The target was a bacterial anti-sigma factor antagonist: MENKLKVKVSLIDDKICVLTIFGELTIFSNDFDLFVKEVNAYMKMGIFRFILDLTNLNYIDSSGIGVIIRLATNASKHNTKIITICNNAQVLRIFSVSNIDKILKFVKSVNEGLEFYNNDQGVSQ

The starting binder was a nanobody, numbered sequentially along its chain: DVQLVESGGGLVQPGGSLRLSCAASESTISGYLMAWYRQGPGEQRELVAVIRPAGKTGYADSVKGRFTISRDNAKNMVYLLMSNLRPEDTAVYYCNRDIFSPWGQGTQVTVSS

Modelled complex:
């Protein structure tokens, strides 16, 4: 199976960014540094609502966790959480050991994430 | 999958201007973030500019104030207007919707006296 990092990006209603992540999200992943710069640019443009679809994510290391923490911290500054779709037991265990599961909102689908943000009172910037 | 074709590059003197075009086909750019990247000789590809579907923009510090990204969703086009060009802007320029989609051939910009 291909473990090469791949990320698809969609911006819904010009405010909700869906990141669909495949393969492995690690410091050694292809284009990891460019991906980090891209995500930082999204946040600088005022995007703080992220749905992380990790359905096809096979592995994540501390560098990948750092990206998620950065997104979650930005969302918290806007009184909301980032949304995460993940049912991979190993990835979920890594989240639990790292204590980031407490700052994420878990849903079963992108549509549930969209519903969360549509009902959320998050700060408009 | 979206197909992106970059054009408008060339040889230009320092201080000159160029307008790059990115023609999308097989899929729409409407509703997507779009970006320009560049890769100089022996360098890693770097983000130059990004534009939201509704038109809000962001720029790398090295080009801020000199480059302007724009889009025409109806024509499925993205543009990069480059002004006051410097030798360090010499690179192959690429547009993309996702950094992990296949890259096009890009368009060469060479700034030389």

All structures were predicted, and each outcome came from comparing modelled interfaces rather than from measurement.

The first trial combined R52->N, D98->E and I99->S. Binder R52 had formed a salt bridge with target D14 and touched L11, M45 and I47; D98 had grazed target V7 to V9, and I99 had met target L34 and F35. The predicted grip loosened greatly. No reliable pose emerged, though losing the salt bridge and nonpolar surface plausibly contributed.

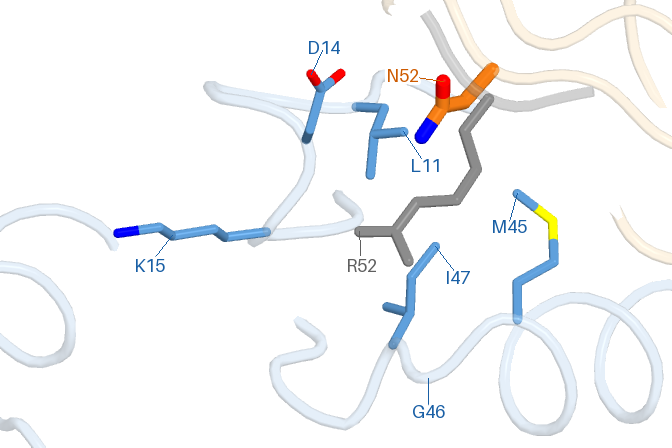
R52->N near target L11, D14, M45 and I47, with the old side chain gray, the new orange and target residues blue. Throughout, dashed lines are the polar contacts of just the one model drawn; a bond that most other predictions lack is treated as absent in the text.

Trial 2 made L33->Y, at a contact with target L11 and Y42, and F100->Q, whose ring had lain against target L5, K6, V7 and F35. Binding was expected to fall sharply. The pose was again uncertain; both sites may have disfavored added polarity.

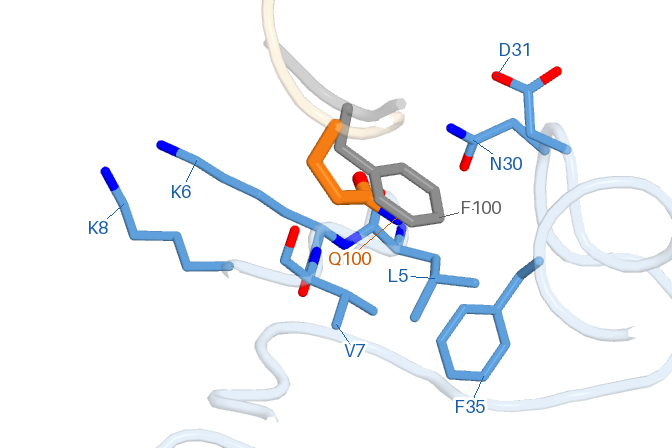
F100->Q, laid onto the earlier pose, near target L5, V7 and F35.

Trial 3 paired A54->G, beside target D14, with G58->N, where glycine had scarcely reached target M45. The target gained a much tighter predicted partner, which became the parent sequence. G54 kept the backbone hydrogen bond to target D14, while N58 reached target A41, K44 and M45, probably filling vacant space against that helix.

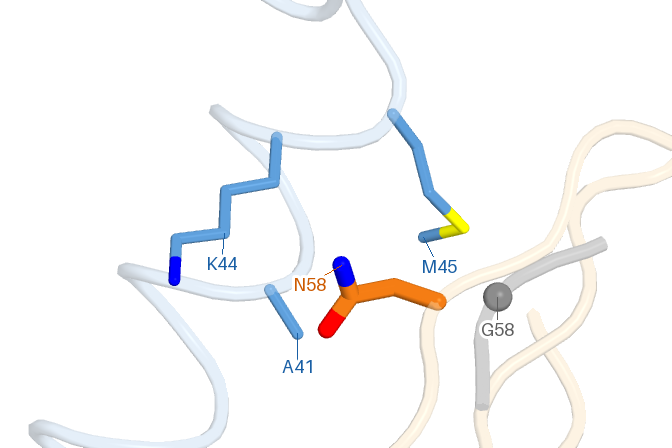
G58->N beside target A41, K44 and M45.

Trial 4 introduced L33->I, R52->L and I99->V, where the old residues had engaged target L11 and Y42, D14 and M45, and L34 and F35, respectively. The modelled grip tightened, and this variant became the parent sequence. I33 preserved its position's contacts, and L52 gave up the salt bridge but covered target M45 and I47. V99 met target D31 and L34, and its backbone hydrogen-bonded to target E38. Together, the packing and new bond apparently outweighed the lost charge pair.

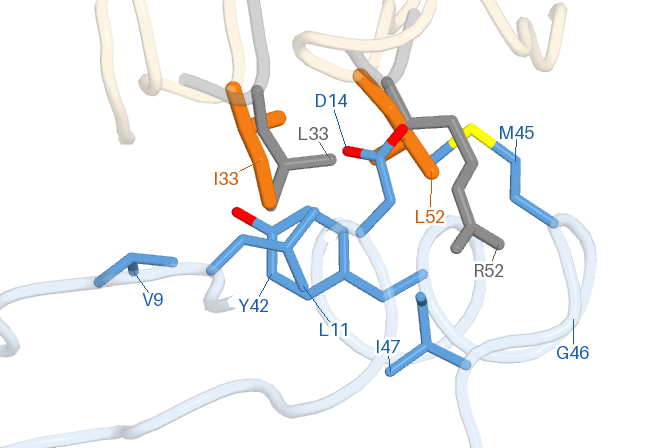
R52->L and L33->I among target L11, D14, Y42, M45 and I47.

Trial 5 made L52->D, P53->M and F100->V. L52 had covered target M45 and I47, P53 target L11, and F100 the target patch of L5, K6, V7 and F35. Predicted binding dropped far below the parent's. D52 lost target I47, M53 moved to target D14, and V100 lost target F35, suggesting that hydrophobic coverage had suffered throughout.

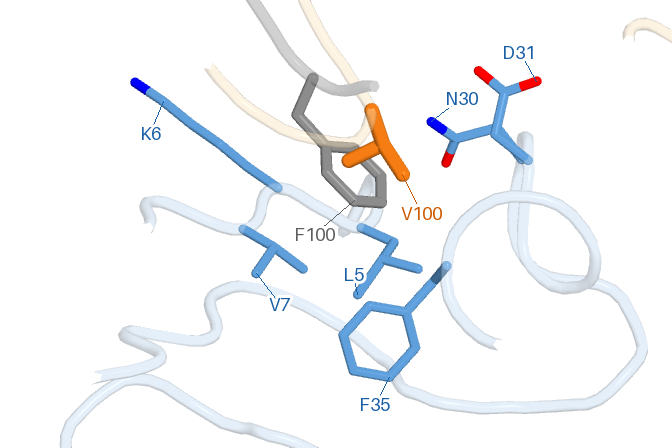
F100->V near target L5, V7, D31 and F35.

Trial 6 combined L52->W, over target M45 and I47, with T57->N, at the fringe of target M45. The result was a much looser predicted partner. W52 additionally reached target L11 and D14, but the pose shifted and binder P53 left target L11. The bulky indole may have displaced its neighbors.

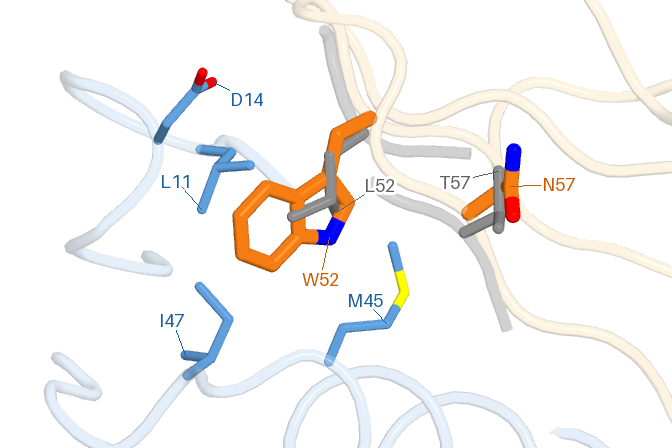
L52->W and T57->N with target L11, D14, M45 and I47.

Trial 7 tested I33->D, T57->V and F100->W. I33 had touched target L11 and Y42, T57 had skimmed target M45, and F100 had occupied its patch. The computed grip weakened greatly, leaving no dependable pose. A buried charge at 33 or an oversized ring at 100 could have been responsible.

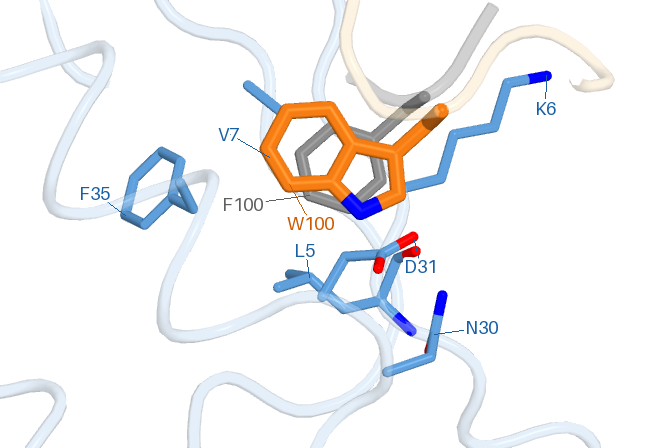
F100->W near target L5, V7 and F35.

Trial 8 made G31->D, D98->N and F100->R. G31 had grazed target L11, D98 had touched target V9, and F100 had spanned target V7 and F35. Binding was expected to decrease. Contacts at binder positions 31 and 98 persisted, while R100 lost target F35 and formed a salt bridge with target D31, apparently a poor exchange for aromatic packing.

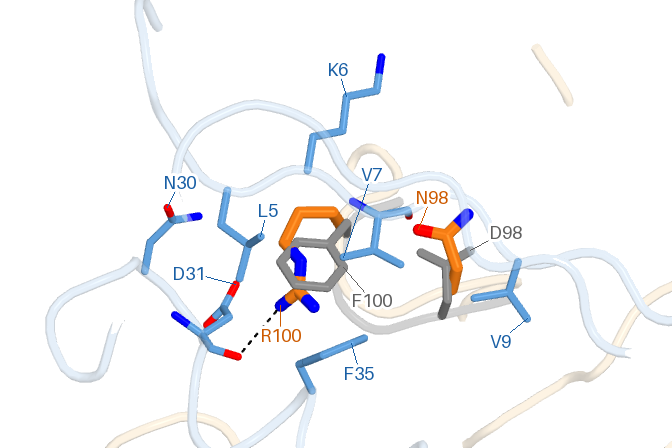
F100->R and D98->N near target V7, V9, D31 and F35.

Trial 9 paired I33->F, facing target L11 and Y42, with D98->S, facing target V9. The target was predicted to find this an essentially unchanged partner, so the parent sequence stayed. S98 kept its position's contact, and F33 added target V9, C17, M45 and I47. The site seemed to accommodate a ring, although the extra contacts brought no net gain.

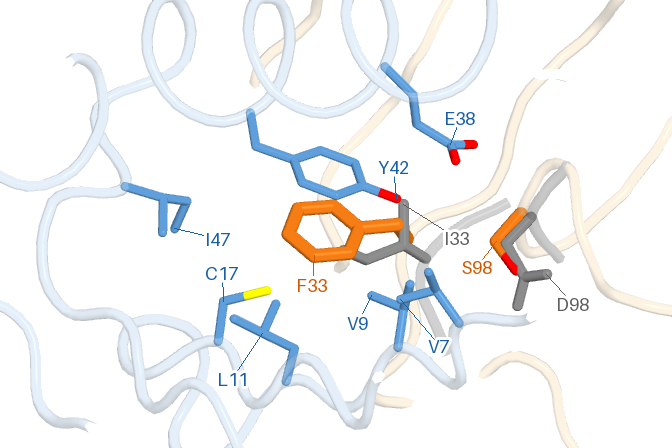
I33->F and D98->S among target V9, L11, C17 and Y42.

Trial 10 introduced L52->N and V99->S, replacing side chains that had covered target M45 and I47, and D31 and L34, respectively. The modelled grip slackened greatly. N52 hardly reached target M45, S99 hydrogen-bonded to the backbone of target V7, and binder F100 lost target L5 and F35. The new bonds probably could not repay the lost packing.

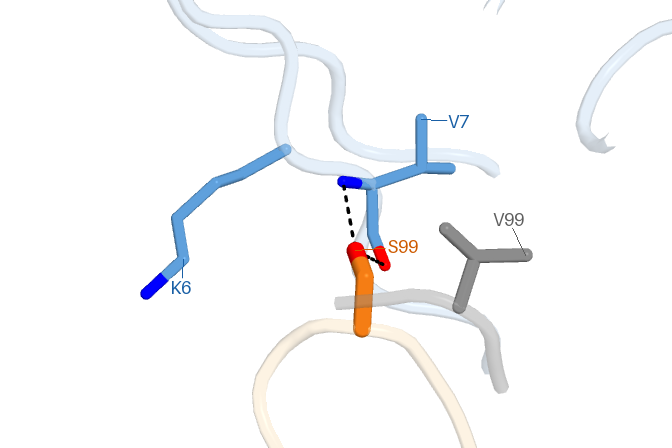
V99->S near target K6 and V7, with the old binder laid onto the new pose.

Trial 11 combined G31->L, N58->F and D98->Y. G31 had skirted target L11, N58 had met target A41, K44 and M45, and D98 target V9. Computed binding declined steeply. L31 and F58 kept the same neighbors, Y98 moved to target K8, and binder R45 left target L34. These modest differences did not explain so large a loss.

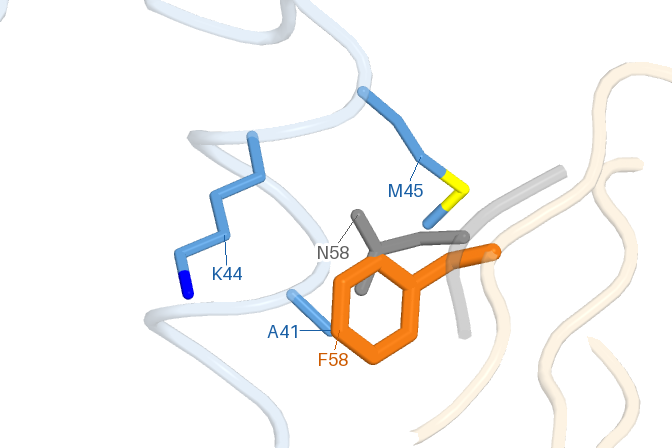
N58->F beside target A41, K44 and M45.

Trial 12 made P53->R, N58->D and D98->H, at contacts with target L11, the helix around K44, and V9, respectively. The target gained about as tight a predicted partner as before, and the parent sequence was retained. R53 engaged target D14, H98 stayed on target V9, and D58 formed a salt bridge with target K44. The cost of taking charges out of water may have offset these gains.

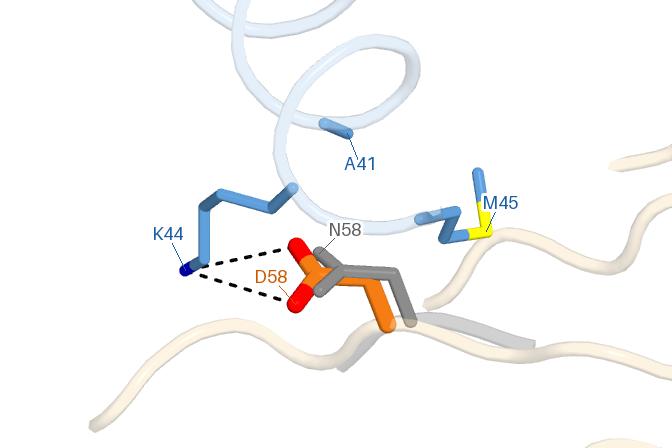
N58->D beside target A41, K44 and M45.

Trial 13 tested N58->H, D98->S and F100->I, whose old residues had touched the target's K44 helix, V9 and F35 patch, respectively. The predicted grip loosened. H58 kept the helix contacts, while S98 only brushed the target. I100 lost target K6 but added D31, L34 and a backbone hydrogen bond with V7. Its branched shape perhaps fitted less well than a flat ring.

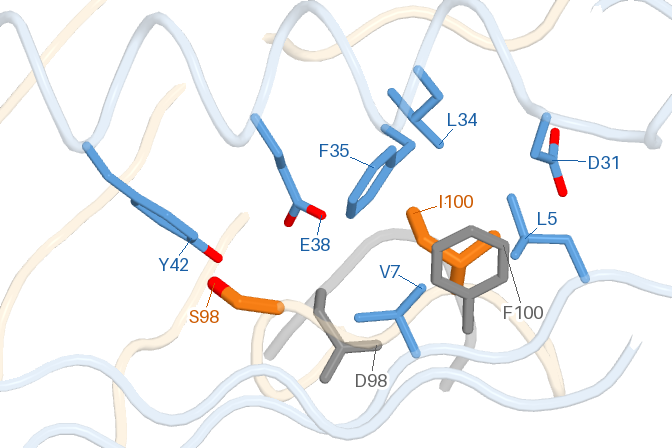
F100->I and D98->S near target V7, L34, F35 and E38.

Trial 14 introduced I33->M, V50->L and D98->W. I33 had rested on target L11 and Y42, V50 on target M45, and D98 on target V9. Binding was expected to weaken. All three widened their contacts, with W98 reaching target V7, F35, E38 and Y42. However, binder R45 lost target L34 and binder N58 lost target K44, suggesting that added bulk disturbed packing elsewhere.

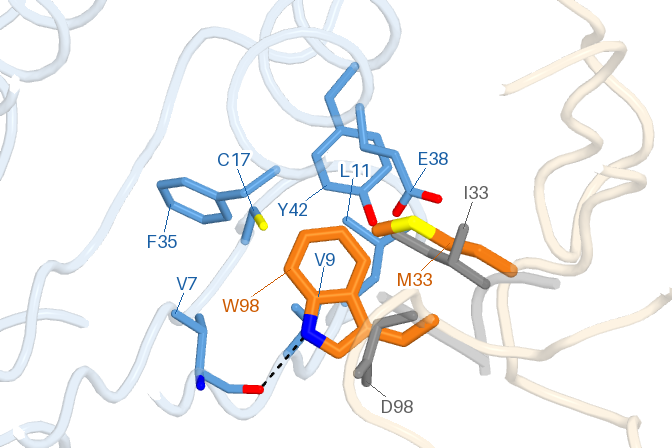
D98->W and I33->M among target V7, V9, L11, F35 and Y42.

Trial 15 paired I33->L, against target L11 and Y42, with F100->M, in the target's F35 patch. This gave a far looser partner in the model. L33 kept the same neighbors, whereas M100 gained target D31 but lost V7 and F35. A flexible chain seemed a poor substitute for the ring.

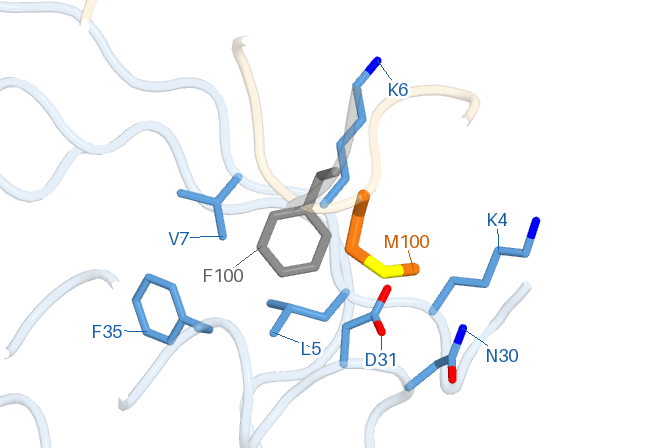
F100->M near target L5, V7, D31 and F35.

Trial 16 combined I33->L, V99->S and F100->L, at contacts with target L11 and Y42, D31 and L34, and the F35 patch, respectively. The computed grip became much weaker. S99 hydrogen-bonded to target E38, but L33 lost target L11 and L100 lost target K6 and F35, again pointing to poorer hydrophobic packing.

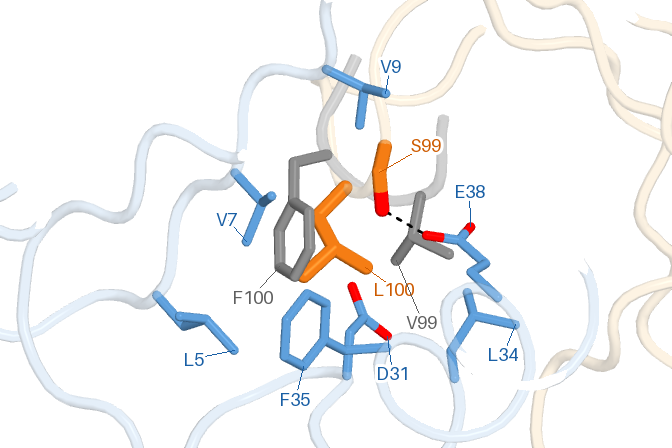
F100->L and V99->S near target V7, L34, F35 and E38.

Trial 17 made I33->L, N58->S and V99->P. I33 had touched target L11 and Y42, N58 the target's K44 helix, and the V99 backbone had bonded to target E38. Predicted binding fell sharply. L33 lost target L11 and S58 lost target K44. P99 still touched target E38, but proline has no backbone NH to donate, which probably added to the loss.

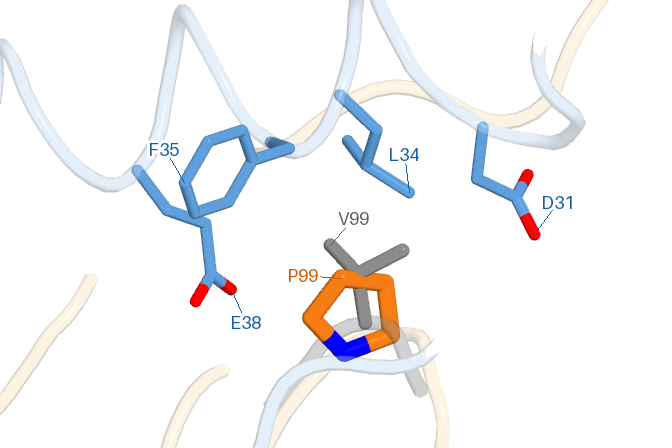
V99->P beside target D31, L34, F35 and E38.

Trial 18 tested L52->R, P53->L and D98->F, at contacts with target M45 and I47, L11, and V9, respectively. The target was predicted to find this a much looser partner, and no trustworthy pose emerged. Since earlier parents had accommodated R52, the accompanying changes or the altered context were likelier causes than arginine alone.

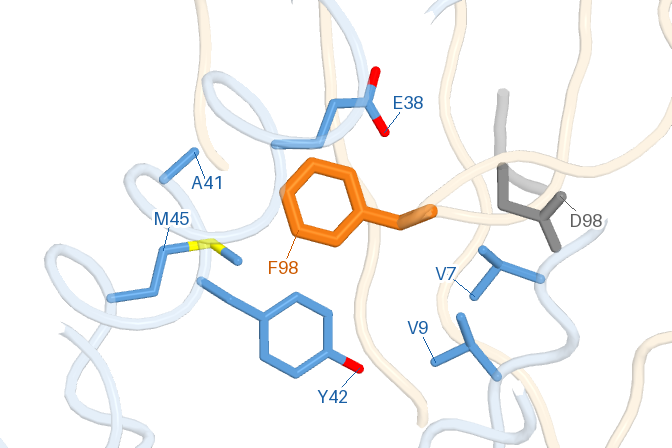
D98->F near target V7, V9, E38 and Y42.

The best design was therefore that of trial 4, carrying L33->I, R52->L, A54->G, G58->N and I99->V, and predicted to bind far better than the start: DVQLVESGGGLVQPGGSLRLSCAASESTISGYIMAWYRQGPGEQRELVAVILPGGKTNYADSVKGRFTISRDNAKNMVYLLMSNLRPEDTAVYYCNRDVFSPWGQGTQVTVSS

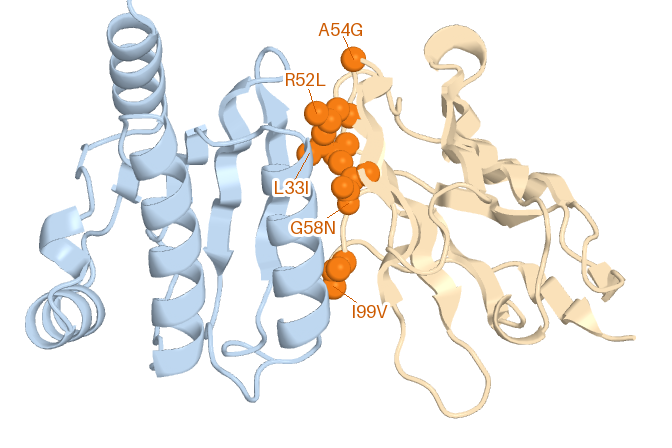
The final complex, with the target pale blue, the binder pale orange and side chains that differ from the start as orange spheres.

The predictions favored a largely hydrophobic interface, although no change was tested alone. In CDR3, they favored phenylalanine at 100 against target L5, K6, V7 and F35, since every variant replacing it lost ground, and valine at 99 against target L34, with its backbone bonded to target E38. In CDR1, position 33 suited a nonpolar residue such as isoleucine or phenylalanine over target L11 and Y42. In CDR2, the preferred arrangement placed V50 and L52 on target M45, P53 on target L11, the G54 backbone at target D14, and a compact polar residue, asparagine or aspartate, at 58 beside target K44. Framework Y37, R45 and L47 supported these loops along the target helix from L34 to E38.

The predictions disfavored variants with small polar residues at 52 or 99, proline at 99, aspartate at 33, or large aromatics at 52, 58 or 98. Added salt bridges and extra contacts generally counted for less than keeping well-fitted nonpolar side chains in place.